User: The target is a MarR family transcriptional regulator.

Target sequence: MTNPAPPSTPGFGTRLRRLIDRLDRDVQTLYREAGVRFEPRWYAVFVSLRDHGPATVGELAQRLDVTHAAVSQVRAALLSAGLIETRPDPRDGRRHTLVLSPEGEATAQRLQPLWDAINAATAGILASEAPGLLQGLDDLAAALDRQPLKTRVASLL

Starting minibinder sequence: SRVKFTFDEKINLRSIARVLRAKAKLGKLEAKIVSGLLLGAETILKSVKSKKAEKVVAEIEKLRDALAKNPNEDKKIVAAAIEKISSGIEKLL

Computed backbone of the complex, before any changes:
């Protein structure tokens, strides 16, 4: 199967990656200008812990619908930055619960107005410029849930 | 039957409500900025089927229409509408 688009038209995956990279660079600039050491990829894990309470890596992966490996990478970065701590579960010493540190709590309070502005601006752009985009992404995700890309590709081979 | 907001929808609605209130408190109620925030909230709120959400959407549409007709609307009137809308959003969450 050949790519139907000419080389001058980036494919679906390339467009998504390019857009994510652009948004992340803009958000990183906002963190740098605010004088706060924070990364766009930390947000979901960090805010989940702040808003929904302490959790294991597995619980975060389930809450956020991401892989354990993805959560574990963010965990390591947040620990290194001093923004979270681990606590052993008293009833199962092999389980470790992640919580915001006191520095993490202070950072969340400091960043909340910036996060609110970013979230509101993004919602506004989507509403005015791309009102069908989120529905399209949800439809694609649902289709992949019903039949994974792997299976769909295998049918064509 | 009631449709719940996703995690991201709740975050975005809460963020919009906070930004609107902050702007009202500071008297920074530029019609273009307020209308954009309101459109963002309206779009999310229209995705659910709830009479409470419809009531908030109606208040948003009313303010958006007013600002479209008079971008220099009385700031006290705009601030009061914002408080009603933000409170309505928070009660849905």

Expert: Every structure and outcome here is computed, and none has been measured.

User: Does S15T in the binder improve recognition of the target?

Expert: No, predicted recognition worsens sharply. S15, on the binder's first helix, hydrogen-bonds to the target's D116 and N119 and rests against both. With threonine, no reliable binding pose emerges. The hydroxyl survives, so the added methyl group may be too much for a tight site.

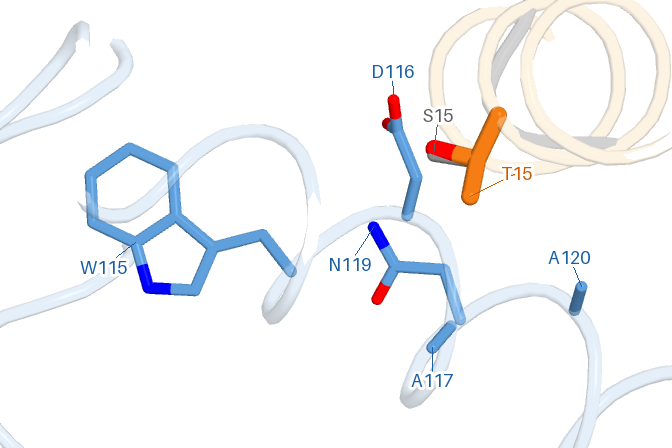
S15T overlaid on the parent's pose near target D116 and N119, with the old side chain gray, the new one orange and target residues blue. Dashes in these pictures mark polar contacts in a single prediction; a bond that most other predictions lack is treated as absent in the text.

User: Is R18Y/L37M an improvement or a regression?

Expert: A large predicted regression. Binder R18 forms a salt bridge with target D116 and lies against Q112, while L37, on the second helix, only grazes target A120. The variant cannot be placed with confidence. Losing the positive charge is a plausible cause, but the two substitutions are not separated.

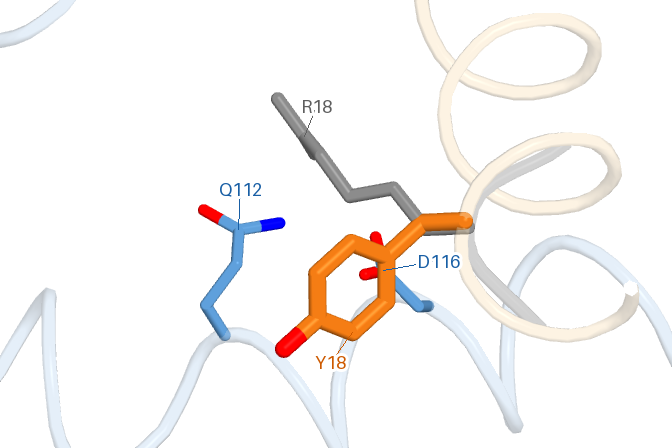
R18Y overlaid on the parent's pose, with target Q112 and D116.

User: Would S15N make the complex more or less stable?

Expert: Much less stable, by prediction, and the pose is again uncertain. Asparagine can form hydrogen bonds, but its larger amide probably cannot fit where serine meets the target's D116 and N119.

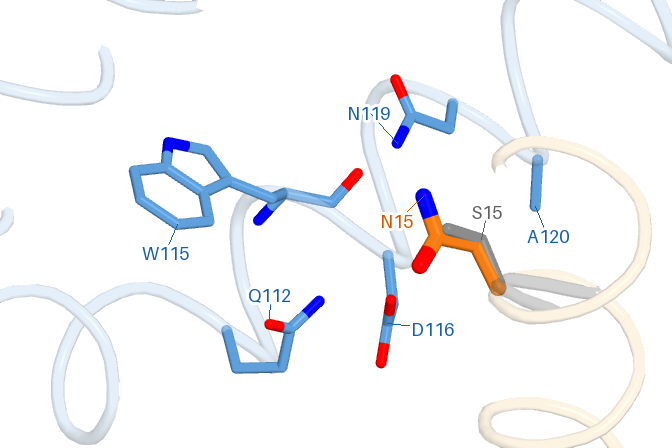
S15N overlaid on the parent's pose, near target W115, D116 and N119.

User: What is the effect of F7S/S15T on binding?

Expert: Strongly negative in the prediction, with no dependable pose. Serine removes the first-helix ring that leans on target H52, but S15T alone already has this outcome, so little can be learned about F7S.

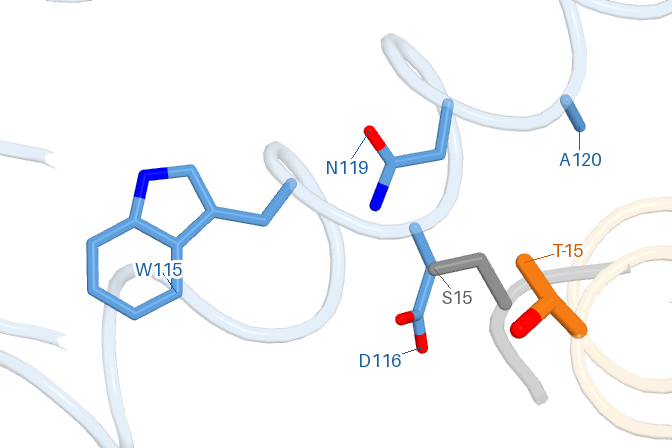
S15T with target W115, D116, N119 and A120.

User: Does N12E improve recognition?

Expert: No, recognition is predicted to worsen. N12, on the first helix, brushes target N119, whereas glutamate keeps no lasting contact. A negative charge may be unwelcome on a target helix that already carries D116.

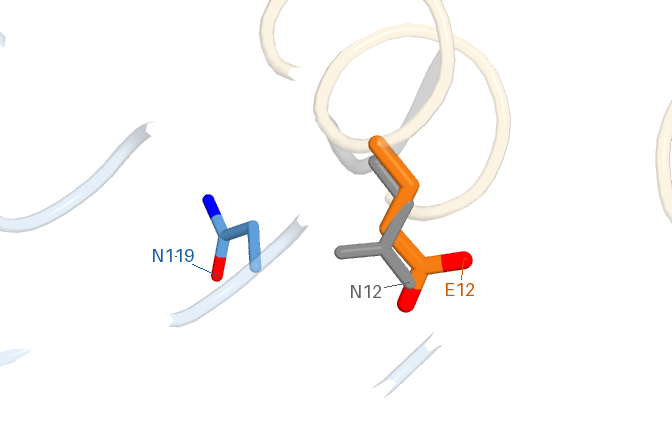
N12E beside target N119.

User: For binding, is F7Y a step forward or back?

Expert: A predicted step forward. Tyrosine keeps the ring against target H52 and adds a hydrogen bond to target D51, which likely explains the gain. This variant becomes the parent sequence.

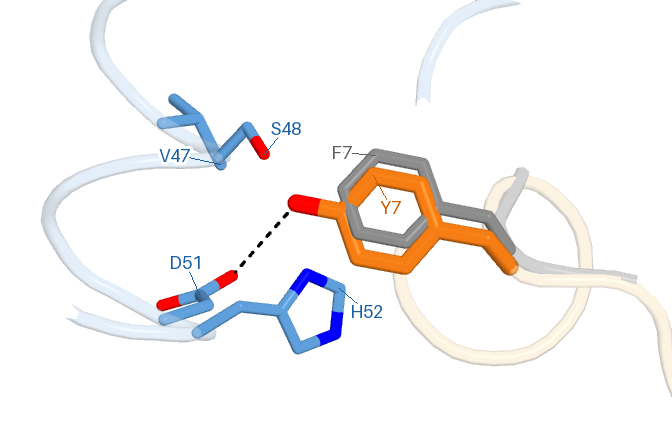
F7Y with target V47, S48, D51 and H52.

User: With I11L/I16M/G36Q, is the complex more or less stable?

Expert: Less stable, as modelled. On the first helix, L11 settles against target V47, which isoleucine only skimmed, and M16 extends its contact from target A120 to A123. On the second, Q36 presses on target G124, which glycine hardly reached, and hydrogen-bonds to S128. Binder V19 and L37 also gain packing on A120. These added contacts do not explain the decline, and no single substitution can be blamed.

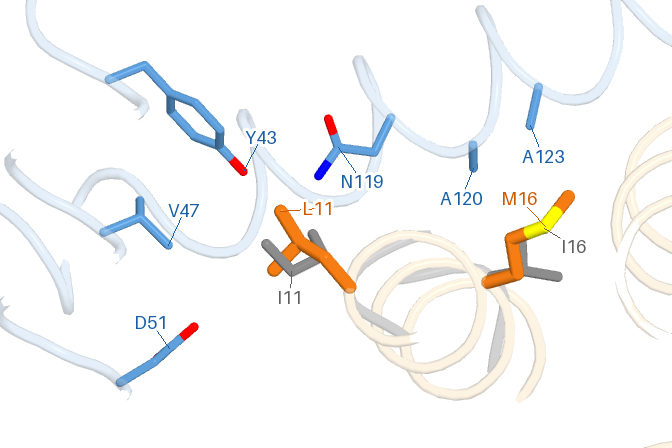
I11L and I16M with target V47, A120 and A123.

User: How does N12M/L37I affect binding?

Expert: Positively, according to the prediction. M12 lies across target N119 and A123, where asparagine just brushed N119. I37 sits more firmly on target A120 than leucine did, and binder V19 reaches A120 too. Nonpolar side chains plausibly suit this alanine-rich surface, though neither substitution can take sole credit. Both enter the parent sequence.

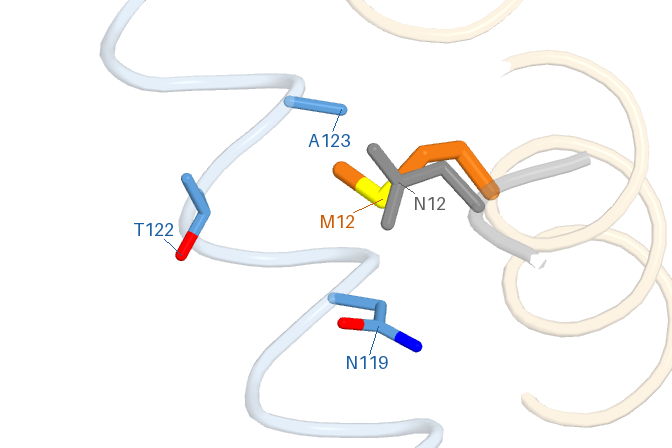
N12M with target N119, T122 and A123.

User: Does K23L/G36N/K52E give better recognition?

Expert: Yes, predicted recognition improves. Where glycine scarcely met target G124, N36 packs against it and hydrogen-bonds to its backbone and to target S128, although binder I37 loses its packing on A120. Binder positions 23 and 52, on the first and third helices, make no persistent target contact before or after. N36 is the likeliest contributor, since a target glycine leaves its backbone accessible to a short amide, but it is not tested alone. All three join the parent sequence.

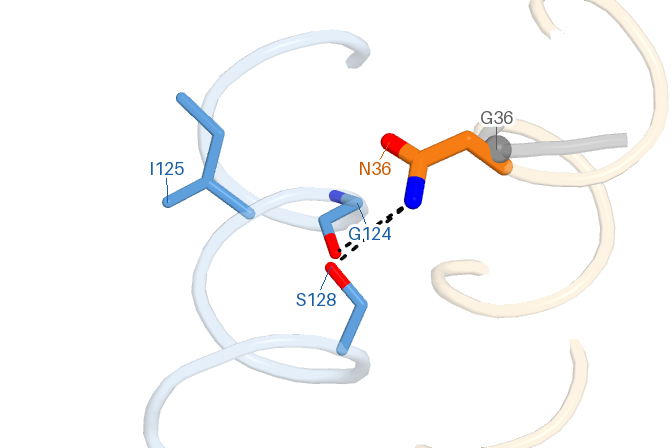
G36N with target G124, I125 and S128.

User: Is Y7E/M12F an improvement or a regression in binding?

Expert: A predicted regression. E7 gives up both the hydrogen bond to target D51 and the packing on H52, and D51 may repel it. F12 touches target N119 and A123 as methionine does. That points toward Y7E, without ruling out a cost from M12F.

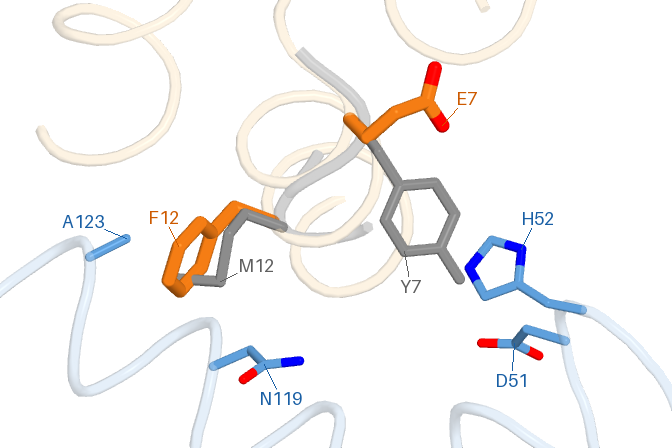
Y7E and M12F with target D51, H52, N119 and A123.

User: Would S15K stabilize or destabilize the complex?

Expert: It is predicted to destabilize it greatly, leaving no trustworthy pose. Lysine might seem a partner for target D116, but it replaces serine's short hydrogen bonds to D116 and N119 with a long chain. As with threonine and asparagine, size is the likely problem.

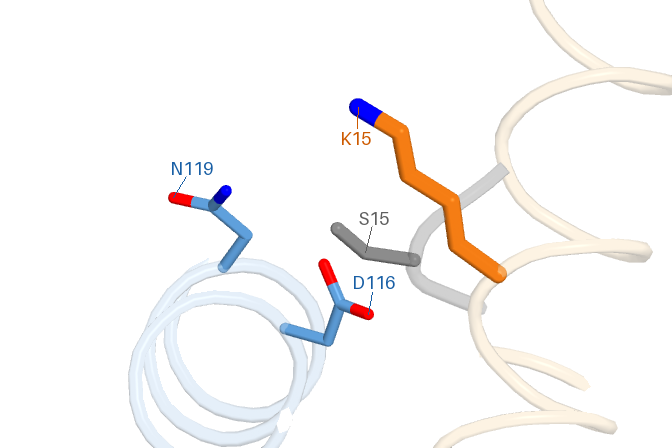
S15K beside target D116 and N119.

User: What does V19D do to binding?

Expert: The computed effect is strongly negative. V19, on the first helix, nestles against target D116 and A120, and with aspartate no convincing pose is found. It would presumably bury one negative charge next to another.

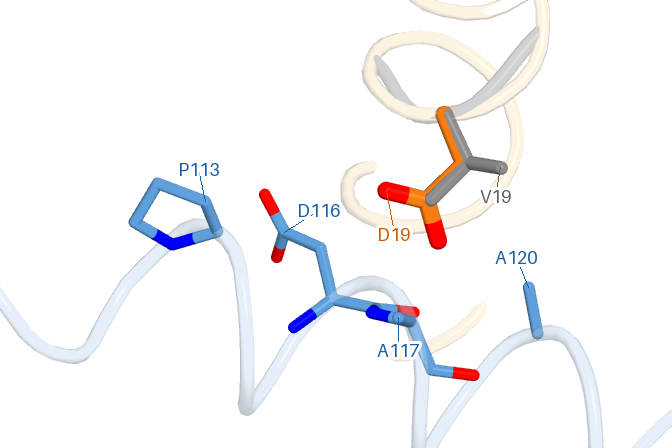
V19D overlaid on the parent's pose, near target D116, A117 and A120.

User: Does L39R improve recognition?

Expert: No, modelled recognition worsens. Arginine rests on target A127 and S128 as leucine does, but its second-helix neighbor N36 loses both hydrogen bonds and its packing on target G124. The long, charged side chain may disturb how this helix sits.

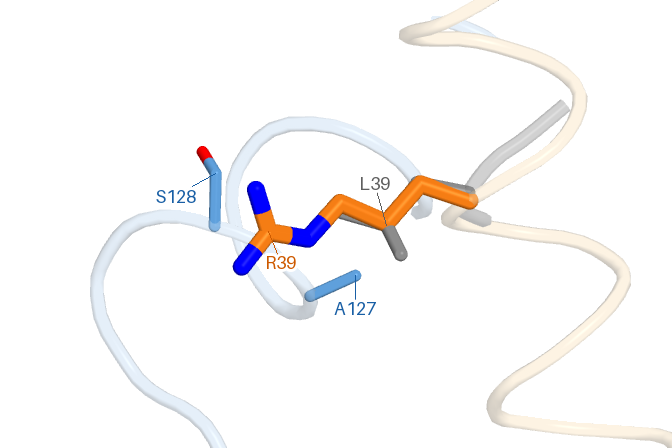
L39R with target A127 and S128.

User: Is R18K a gain or a loss for binding?

Expert: A predicted loss. Lysine keeps the salt bridge to target D116 but not arginine's packing against it. Charge alone seems insufficient, and arginine's broad, flat end probably matters too.

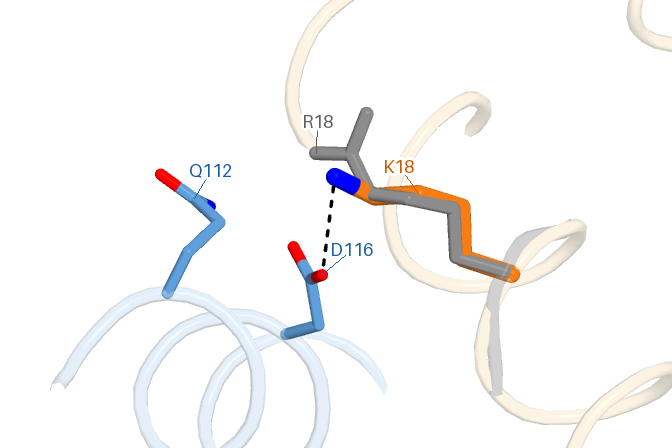
R18K with target Q112 and D116.

User: Would I16T/N36P/L39F leave the complex more or less stable?

Expert: Less stable, the predictions suggest. T16 retains only a light touch on target A120. P36 forfeits the hydrogen bonds to target G124 and S128 and may strain its helix, while F39 keeps leucine's contacts with A127 and S128. Elsewhere, binder M12 shifts from target N119 to T122, and binder I37 and T43 gain packing on A120 and A127, respectively. The losses at 16 and 36 are plausible causes, but cannot be separated.

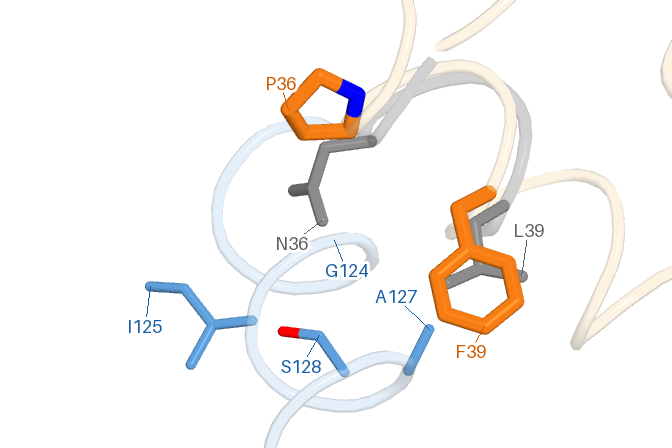
N36P and L39F with target G124, A127 and S128.

User: What is the effect of I37L/G40F on binding?

Expert: Negative, as predicted. L37 gains firmer contact with target A120. On the same helix, G40 lies lightly against target A123, G124 and A127, whereas F40 packs against A123, L126 and L134. However, binder I16 loses A120, and N36 loses its packing and backbone hydrogen bond at G124. The bulky ring may prop the helices apart, though it is not tested alone.

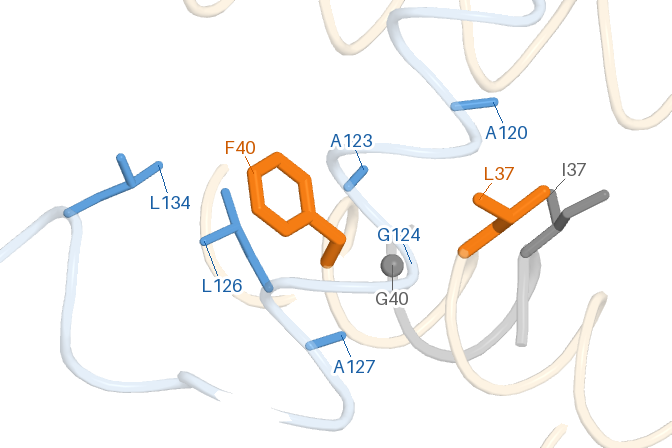
I37L and G40F with target A120, A123, L126 and L134.

User: Which design is best overall?

Expert: The one carrying F7Y/N12M/K23L/G36N/L37I/K52E. It is predicted to bind far better than the starting design, with a confidently modelled interface.

Its sequence: SRVKFTYDEKIMLRSIARVLRALAKLGKLEAKIVSNILLGAETILKSVKSKEAEKVVAEIEKLRDALAKNPNEDKKIVAAAIEKISSGIEKLL

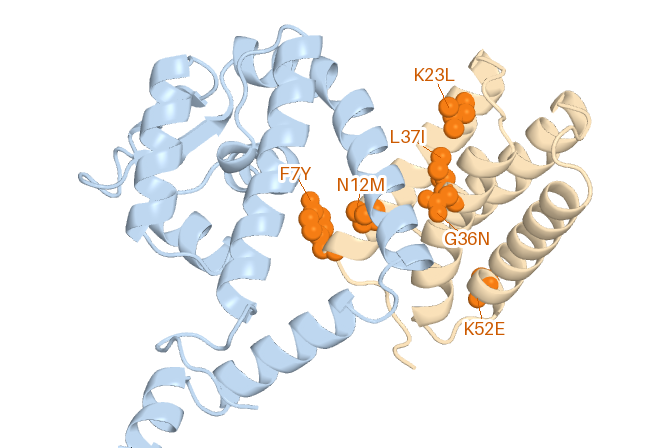
The whole final complex, with the target pale blue, the binder pale orange and side chains that differ from the start as orange spheres.

User: What does this target want from a binder?

Expert: The predictions favor a close fit along the target's helical stretch from D116 to S128. At its center, the binder needs a small serine at 15 to hydrogen-bond with target D116 and N119, and arginine at 18 to pair with and pack against D116. Nonpolar binder residues M12, I16 and V19 cover the surface around target A120 and A123.

At one edge, the predictions favor tyrosine at binder position 7, whose ring meets target H52 and whose hydroxyl reaches D51. At the other, they favor asparagine at 36 for the target's G124 backbone and S128, with leucine at 39 against A127 and S128.

They disfavor anything larger than serine at binder position 15, acidic residues at 12 and 19, and arginine at 39. Glutamate at 7, proline at 36 and bulk at 40 also look unfavorable, though each appears only alongside other substitutions. Extra contacts are no guarantee of better predicted binding, especially when they come at the cost of existing hydrogen bonds.